The target is an RNA polymerase sigma-70 region 2 domain-containing protein from Bacillota.

Target sequence: MPKTFPPSNYGISAQPALEKYFIQTGFYDLLPLALQLAEEQGFNQDEIIEAICKVNDKFDQYPPTKNRTAWFKTVFQEKLKEARGDILAFQAARKFRQCN

Starting nanobody, numbered sequentially along the chain: QVQLQESGGGLVQAGGSLRLSCTTSGFTDRIAIMSWFRQAPGEEREFVGAILWLLGRTDYADSVEGRFTISRDNAKNTFYLQMNSLKTEDTAVYYCARSRGSFFRSRELSEYDVWGQGTQVTVSS

This is the structural model for those sequences.
């Protein structure tokens, strides 16, 4: 039986888990923008949480020098795609282990 | 700067239990992914389990699932590995590690940038 992640929900209003992550990473002011960007491409809550964690890691290493919002928009969209790939790979690996 | 310190290793008989602790210094618990790895002599480090600190979501290696449990205590900046039904093949040096990257890549050694010094667990028959 495959294990599932928590249900994803990324409508107009944020779920408590999303707010918690955006607060903890210091990007809460950009949560509305993040939800808009994610909704445009159909990304789910797990992908958004994974992406904001990746954004935070990049911020700690390579913080923006100017226009923080533009930096975030570019980086967050990149990290959403990366998160989708990572989640798909993780799910595929788990499914393989359960069938073998 | 983040540092990790393991404790709780020792000698235990097969079938027994042991709890390892990993205490963090510095503030790292916001969105951290914390994990346990182990290494037997002559082998590469092997994933044991991980916890997504903020949500408590866990993932375990097949070889330990059902026997090992990871938990956390935010107040103490500590996370734990409870090891039950221990087997001789669980004998290894156990390391805690921190990643700020991806929970879904938490099994990959390259995701971890902070490591503890390790604590020896020896399971005798």
């Amino acid at each position: 039986m495959p294990k599932t992640f928590p249900p994803s929900n990324y409508g107009i209003s944020a779920q408590p888990a999303l707010e918690k992550y955006f607060i903890q990473t210091g990007f809460y002011d950009l949560l509305p923008l993040a939800l808009q960007l994610a909704e445009e491409q159909g990304f789910n809550q797990d992908e958004i949480i994974e992406a904001i964690c990746k954004v935070n890691d990049k911020f700690d290493q390579y913080p923006p020098t100017k226009n923080r919002t533009a930096w975030f928009k570019t980086v967050f969209q990149e990290k959403l795609k990366e998160a989708r790939g990572d989640i798909l790979a993780f799910q595929a690996a788990r499914k393989f282990r359960q069938c073998n | 700067q983040v540092q990790l310190q393991e404790s709780g290793g020792g000698l235990v008989q097969a079938g027994g239990s042991l709890r390892l602790s990993c205490t963090t210094s510095g503030f790292t618990d916001r969105i951290a992914i914390m994990s346990w790895f182990r290494q037997a002599p002559g082998e590469e480090r092997e994933f044991v389990g991980a916890i997504l600190w903020l949500l408590g979501r866990t993932d375990y290696a097949d070889s330990v699932e059902g026997r090992f449990t990871i938990s956390r205590d935010n107040a103490k900046n500590t996370f734990y590995l409870q090891m039950n039904s221990l087997k001789t093949e669980d004998t290894a040096v156990y390391y805690c590690a921190r990643s700020r990257g991806s929970f879904f890549r938490s099994r990959e050694l390259s995701e971890y940038d902070v490591w503890g010094q390790g604590t020896q667990v020896t399971v005798s028959s």

Every structure and binding outcome described here is computed rather than measured.

The first design makes two substitutions in the binder, I31L+G101D. I31, in CDR1, rests against the target's Y21, T25, C53 and N56, while G101, in CDR3, only grazes C53. The variant is predicted to bind worse than the starting nanobody, which remains the baseline. It has no reliable modelled placement on the target, so contacts cannot tell us which substitution is responsible.

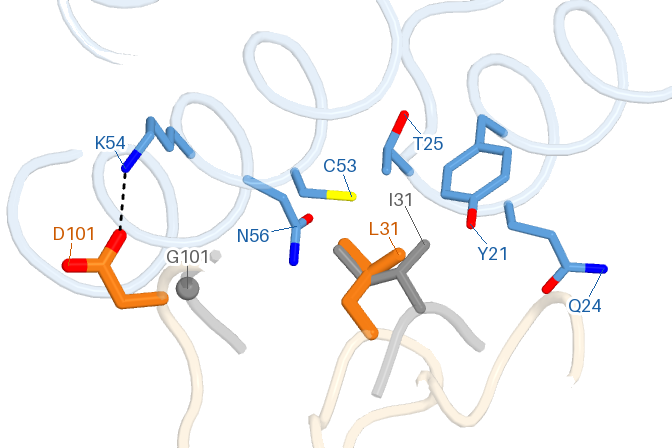
I31L+G101D, with old side chains in gray, new ones in orange, and target residues Y21, Q24, T25, C53, K54 and N56 in blue. Each close-up shows one of several predicted models, with close polar atoms joined by dashes; the text goes by what most predictions agree on, which may be fewer bonds.

I31D+L52V puts an acid in place of that same isoleucine and shortens the binder's L52, a CDR2 residue that brushes target Y21. Modelling suggests a large loss of affinity. Again there is no dependable structure to inspect. Burying a charge where isoleucine sat could be costly, but its effect cannot be separated from that of L52V.

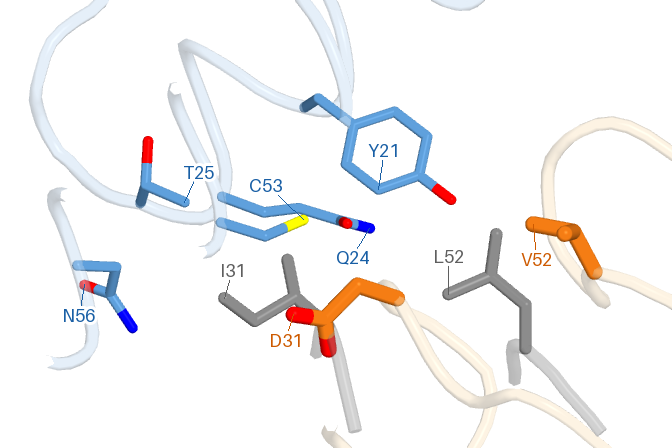
I31D+L52V beside target residues Y21, Q24, T25, C53 and N56.

R105K changes a CDR3 arginine that lies against target D86 and forms a salt bridge with it. Predicted binding is flat, and the baseline keeps its arginine. The lysine still touches D86 but loses the bridge, which suggests that a nearby positive side chain is enough here.

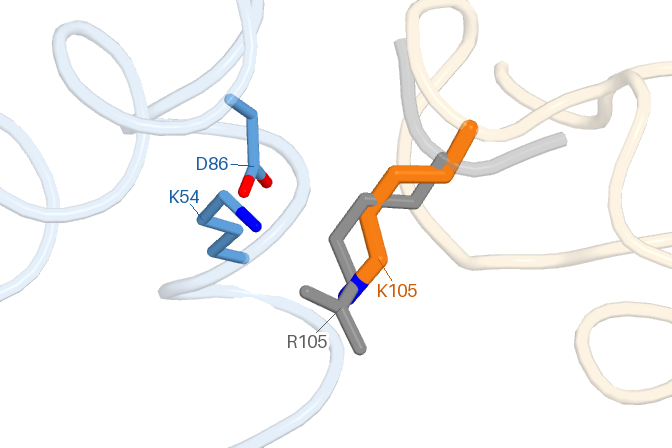
R105K with target residues K54 and D86.

R30Q+R100I replaces two binder arginines: R30, which leans on target Q24, and R100, which pairs with target D60. This variant is expected to be a far worse binder than the baseline, and its position on the target is uncertain. Isoleucine cannot make R100's salt bridge, a plausible reason for the drop, though this design does not isolate either substitution.

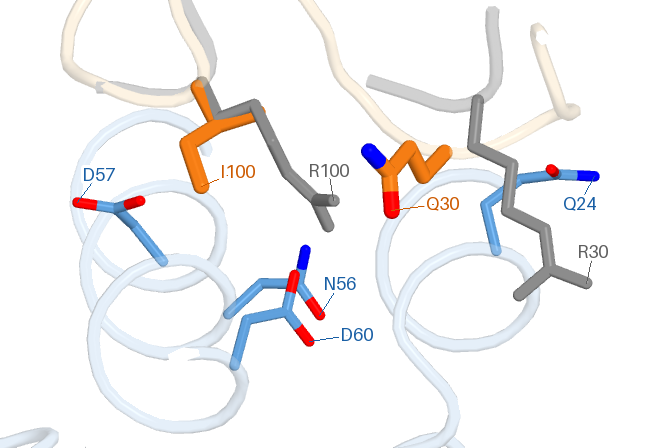
R30Q+R100I laid onto the baseline's pose, with target residues Q24, N56, D57 and D60.

D59S trims a CDR2 aspartate that sits against target F90. In the model, the binder retains its affinity, and the substitution is not carried forward. Serine makes no consistent contact with the target, so this particular touch on F90 probably contributes little.

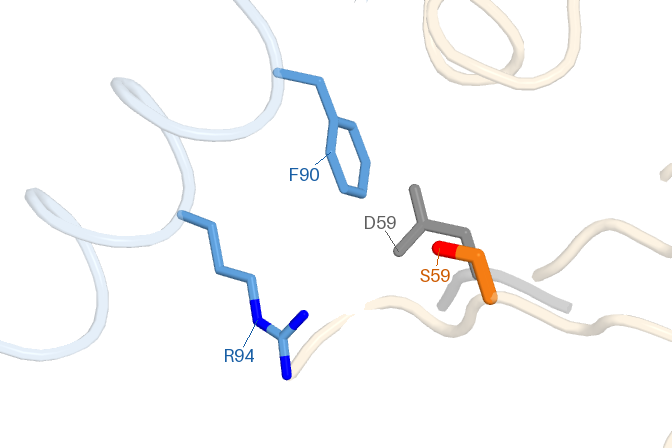
D59S near target residues F90 and R94.

I31V+L55D shortens the binder's I31, with its contacts to target Y21, T25, C53 and N56, and replaces CDR2's L55, which meets target A17 and Y21. Predicted binding goes up, and both substitutions enter the baseline. V31 holds on to Y21, T25 and C53, while D55 gives up A17 but stays against Y21 and adds a hydrogen bond to it. Tyrosine offers polar groups as well as a ring, so aspartate may suit it. Valine, unlike the leucine and aspartate tried earlier, preserves isoleucine's branching next to the backbone. The credit belongs to the pair.

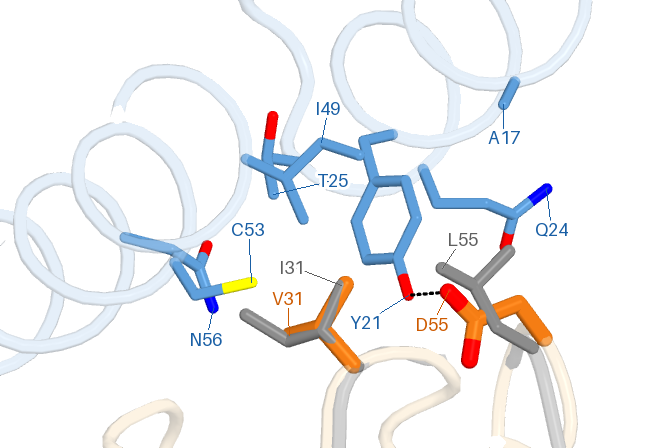
I31V+L55D among target residues including A17, Y21, T25, C53 and N56.

R57W+S102Y brings two aromatic rings into the binder. R57 forms a salt bridge with target D46, and in this baseline S102 only skims target E50, K54 and D86. The variant is predicted to bind far worse. W57 finds no lasting partner, Y102 lies against target K54 and hydrogen bonds to target D57, and the binder's L52 comes away from Y21. The lost salt bridge, the added bulk at 102, or both may outweigh the new contacts.

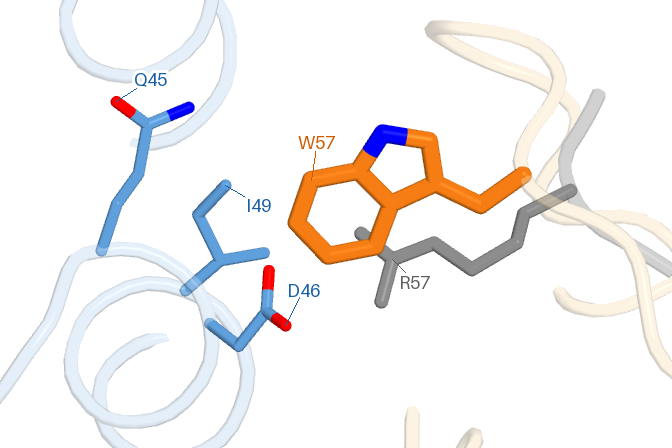
The R57W substitution with target residues Q45, D46 and I49.

D55E+D59S lengthens the binder aspartate that hydrogen bonds to target Y21 and again trims the one on target F90. Modelling suggests that the binder loses affinity. E55 still lies against Y21, but their hydrogen bond now involves the backbone, and S59 hardly reaches F90. Since D59S alone was neutral on the earlier baseline, D55E is the likelier cause, perhaps because the longer acid fits Y21 less well.

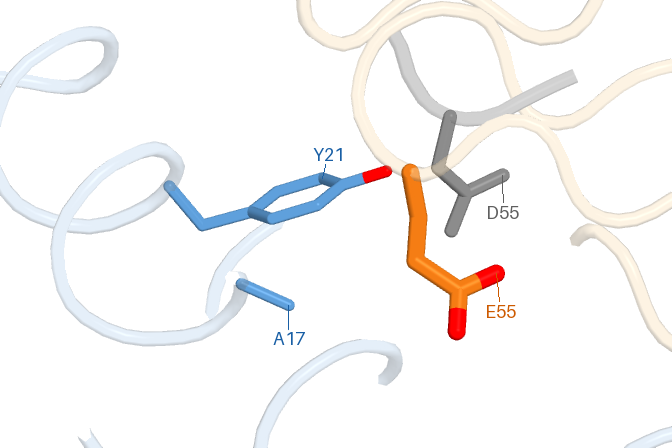
The D55E substitution with target residues A17 and Y21.

R30G removes a CDR1 side chain that now makes only glancing contact with target Q24. Computed binding is about level, so the baseline stands. Glycine's contact with Q24 is just as faint, and the arginine appears to be dispensable.

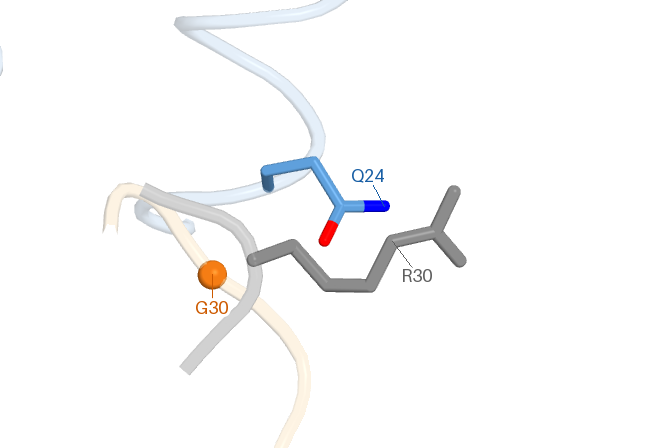
R30G next to target residue Q24.

R30G+G101D repeats that substitution beside target Q24 and adds an acid at binder G101, which lightly touches target E50, C53 and K54. The variant is predicted to be a worse binder than the baseline. G30 still grazes Q24, while D101 forms a salt bridge with K54 but also lands near the target's negatively charged D57. R30G alone made little difference, which points to G101D. Repulsion, or the loss of glycine's flexibility, may cost more than the bridge returns.

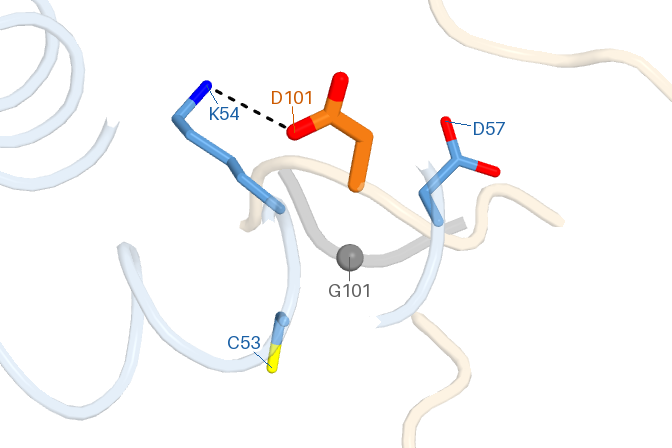
The G101D substitution with target residues C53, K54 and D57.

L52R swaps the CDR2 leucine resting on target Y21 for a long, positive side chain. In the model, the binder gains affinity, and this design becomes the baseline. R52 stays against Y21, hydrogen bonds to it and forms a salt bridge with target E50. Elsewhere in the binder, R105 regains its bridge to target D86, V31 loses contact with target T25 and C53, and F104 loses a backbone hydrogen bond to E50. Arginine probably suits this spot because it can serve an aromatic neighbor and an acidic one at once.

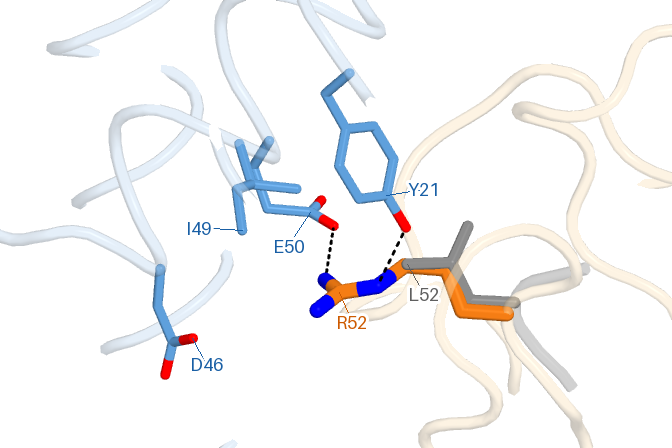
L52R with target residues Y21, D46, I49 and E50.

L54I moves the branch point of a CDR2 leucine nestled against target K20, Y21 and Q24. Predicted binding is down, so leucine stays. Isoleucine touches the same residues, and the binder's V31 even recovers target C53, so the contacts do not explain the result.

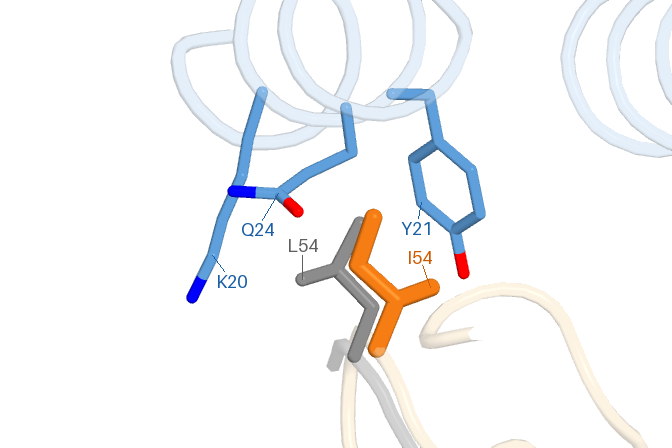
L54I with target residues K20, Y21 and Q24.

S102G removes the side chain of a CDR3 serine that, in the current baseline, hydrogen bonds to target E50. The variant is predicted to bind better and becomes the new baseline. G102 itself scarcely meets E50, but other binder residues gain: V31 returns to target C53, L54 makes a backbone hydrogen bond to target K20, and G101 makes one to target K54. A small, flexible residue may let the loops settle more closely, which would also fit the poor prediction for the design carrying tyrosine here.

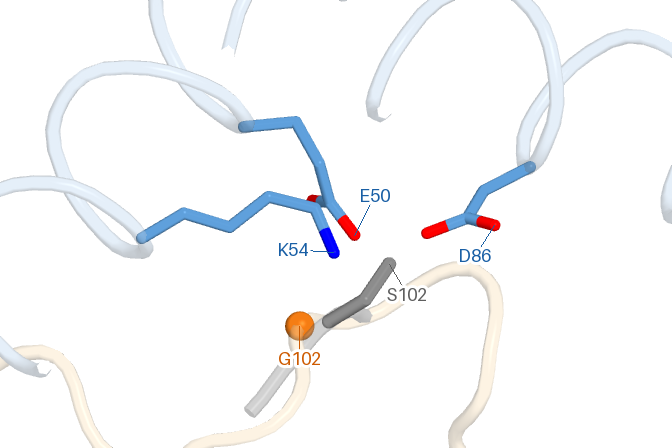
S102G with target residues E50, K54 and D86.

R30G comes up again on this baseline, where the binder's R30 rests more fully on target Q24. Modelling suggests that affinity is retained, and the substitution is not adopted. G30 only brushes Q24, binder D62 gains a salt bridge with target R97, and binder G101 loses its backbone bond to target K54. The repeated tolerance at position 30 hints that R100I was the costly half of R30Q+R100I.

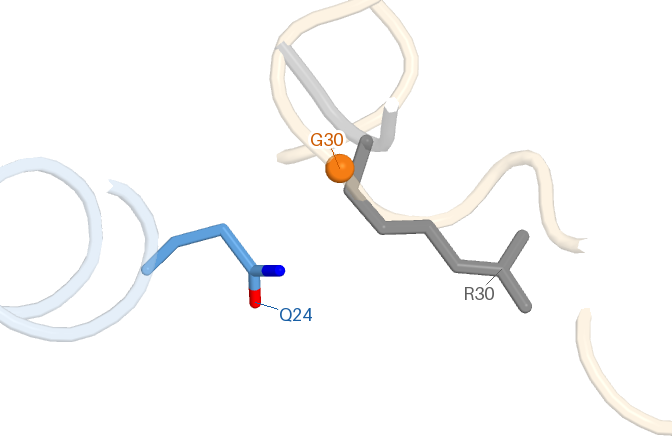
R30G and target residue Q24.

S106K places a lysine at a CDR3 position where serine has no regular contact with the target. Predicted binding is sharply down. The lysine finds no steady partner either, yet the whole binder shifts. Its R52 now meets target C53 and its F103 meets target E50 and D86, while V31's contact with target Y21, R52's hydrogen bond to Y21 and L54's backbone bond to target K20 all disappear. Serine may help to shape the loop, or the added charge may favor a different placement.

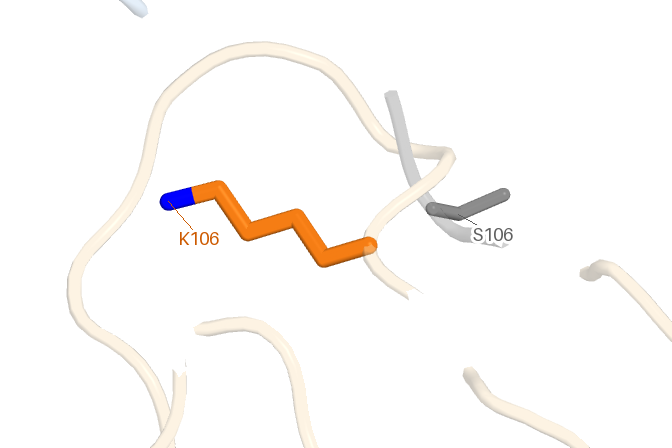
S106K, with no target residue close enough to be drawn.

F103G strips the ring from a CDR3 residue whose link to the target is a backbone hydrogen bond with E50. The variant is expected to bind far worse than the baseline. That bond survives and binder G102 adds another to E50, but the binder loses R30's contact with target Q24, L54's backbone bond to target K20 and D55's hydrogen bond to target Y21. The ring may brace the loops, and a run of glycines from 101 to 103 may be too floppy.

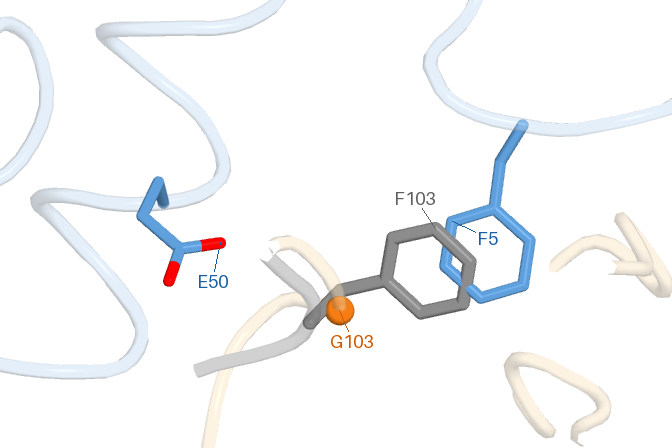
F103G with target residues F5 and E50.

The best design overall carries I31V+L52R+L55D+S102G. It is predicted to bind far better than the starting nanobody, and its interface is modelled with confidence.

Final sequence: QVQLQESGGGLVQAGGSLRLSCTTSGFTDRVAIMSWFRQAPGEEREFVGAIRWLDGRTDYADSVEGRFTISRDNAKNTFYLQMNSLKTEDTAVYYCARSRGGFFRSRELSEYDVWGQGTQVTVSS

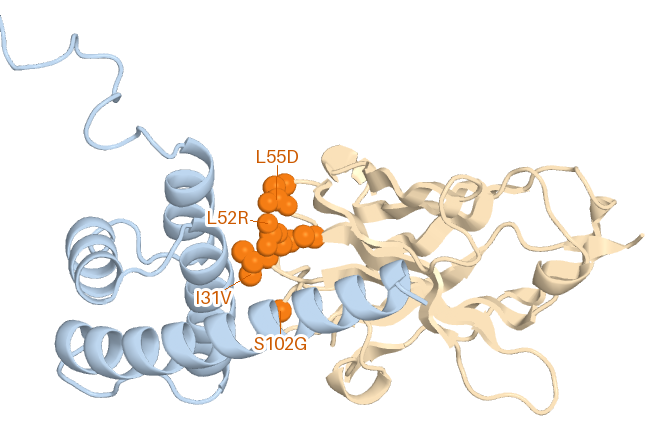
The final complex, with the target in pale blue, the binder in pale orange and side chains that differ from the start as orange spheres.

The predictions favor a binder that surrounds Y21, on the target's helical surface, with both nonpolar and polar partners. That means a compact, branched hydrophobic residue such as valine at binder position 31, and leucine in preference to isoleucine at 54. It also means hydrogen bonds to Y21 from a short acid at 55 and from an arginine at 52, which reaches target E50 as well.

The target's other acids are met by binder arginines: R57 pairs with D46, R100 with D57 and D60, and R105 with D86. Lysine is tolerated at 105, whereas designs that removed the charge at 57 or 100 were predicted to bind far worse, each alongside another substitution. In CDR3, the models favor glycines at 101 and 102 followed by phenylalanine at 103. The binder's F104 lies across target D46, E50, D86, I87 and F90, though it was never varied. Binder positions 30 and 59 look forgiving.

The predictions argue against an acid at binder position 101, glycine at 103 and lysine at 106, and more tentatively against an acid at 31, a longer acid at 55 and bulk at 102. Side chains that make little contact themselves still deserve care, because they may hold the contacting residues in place.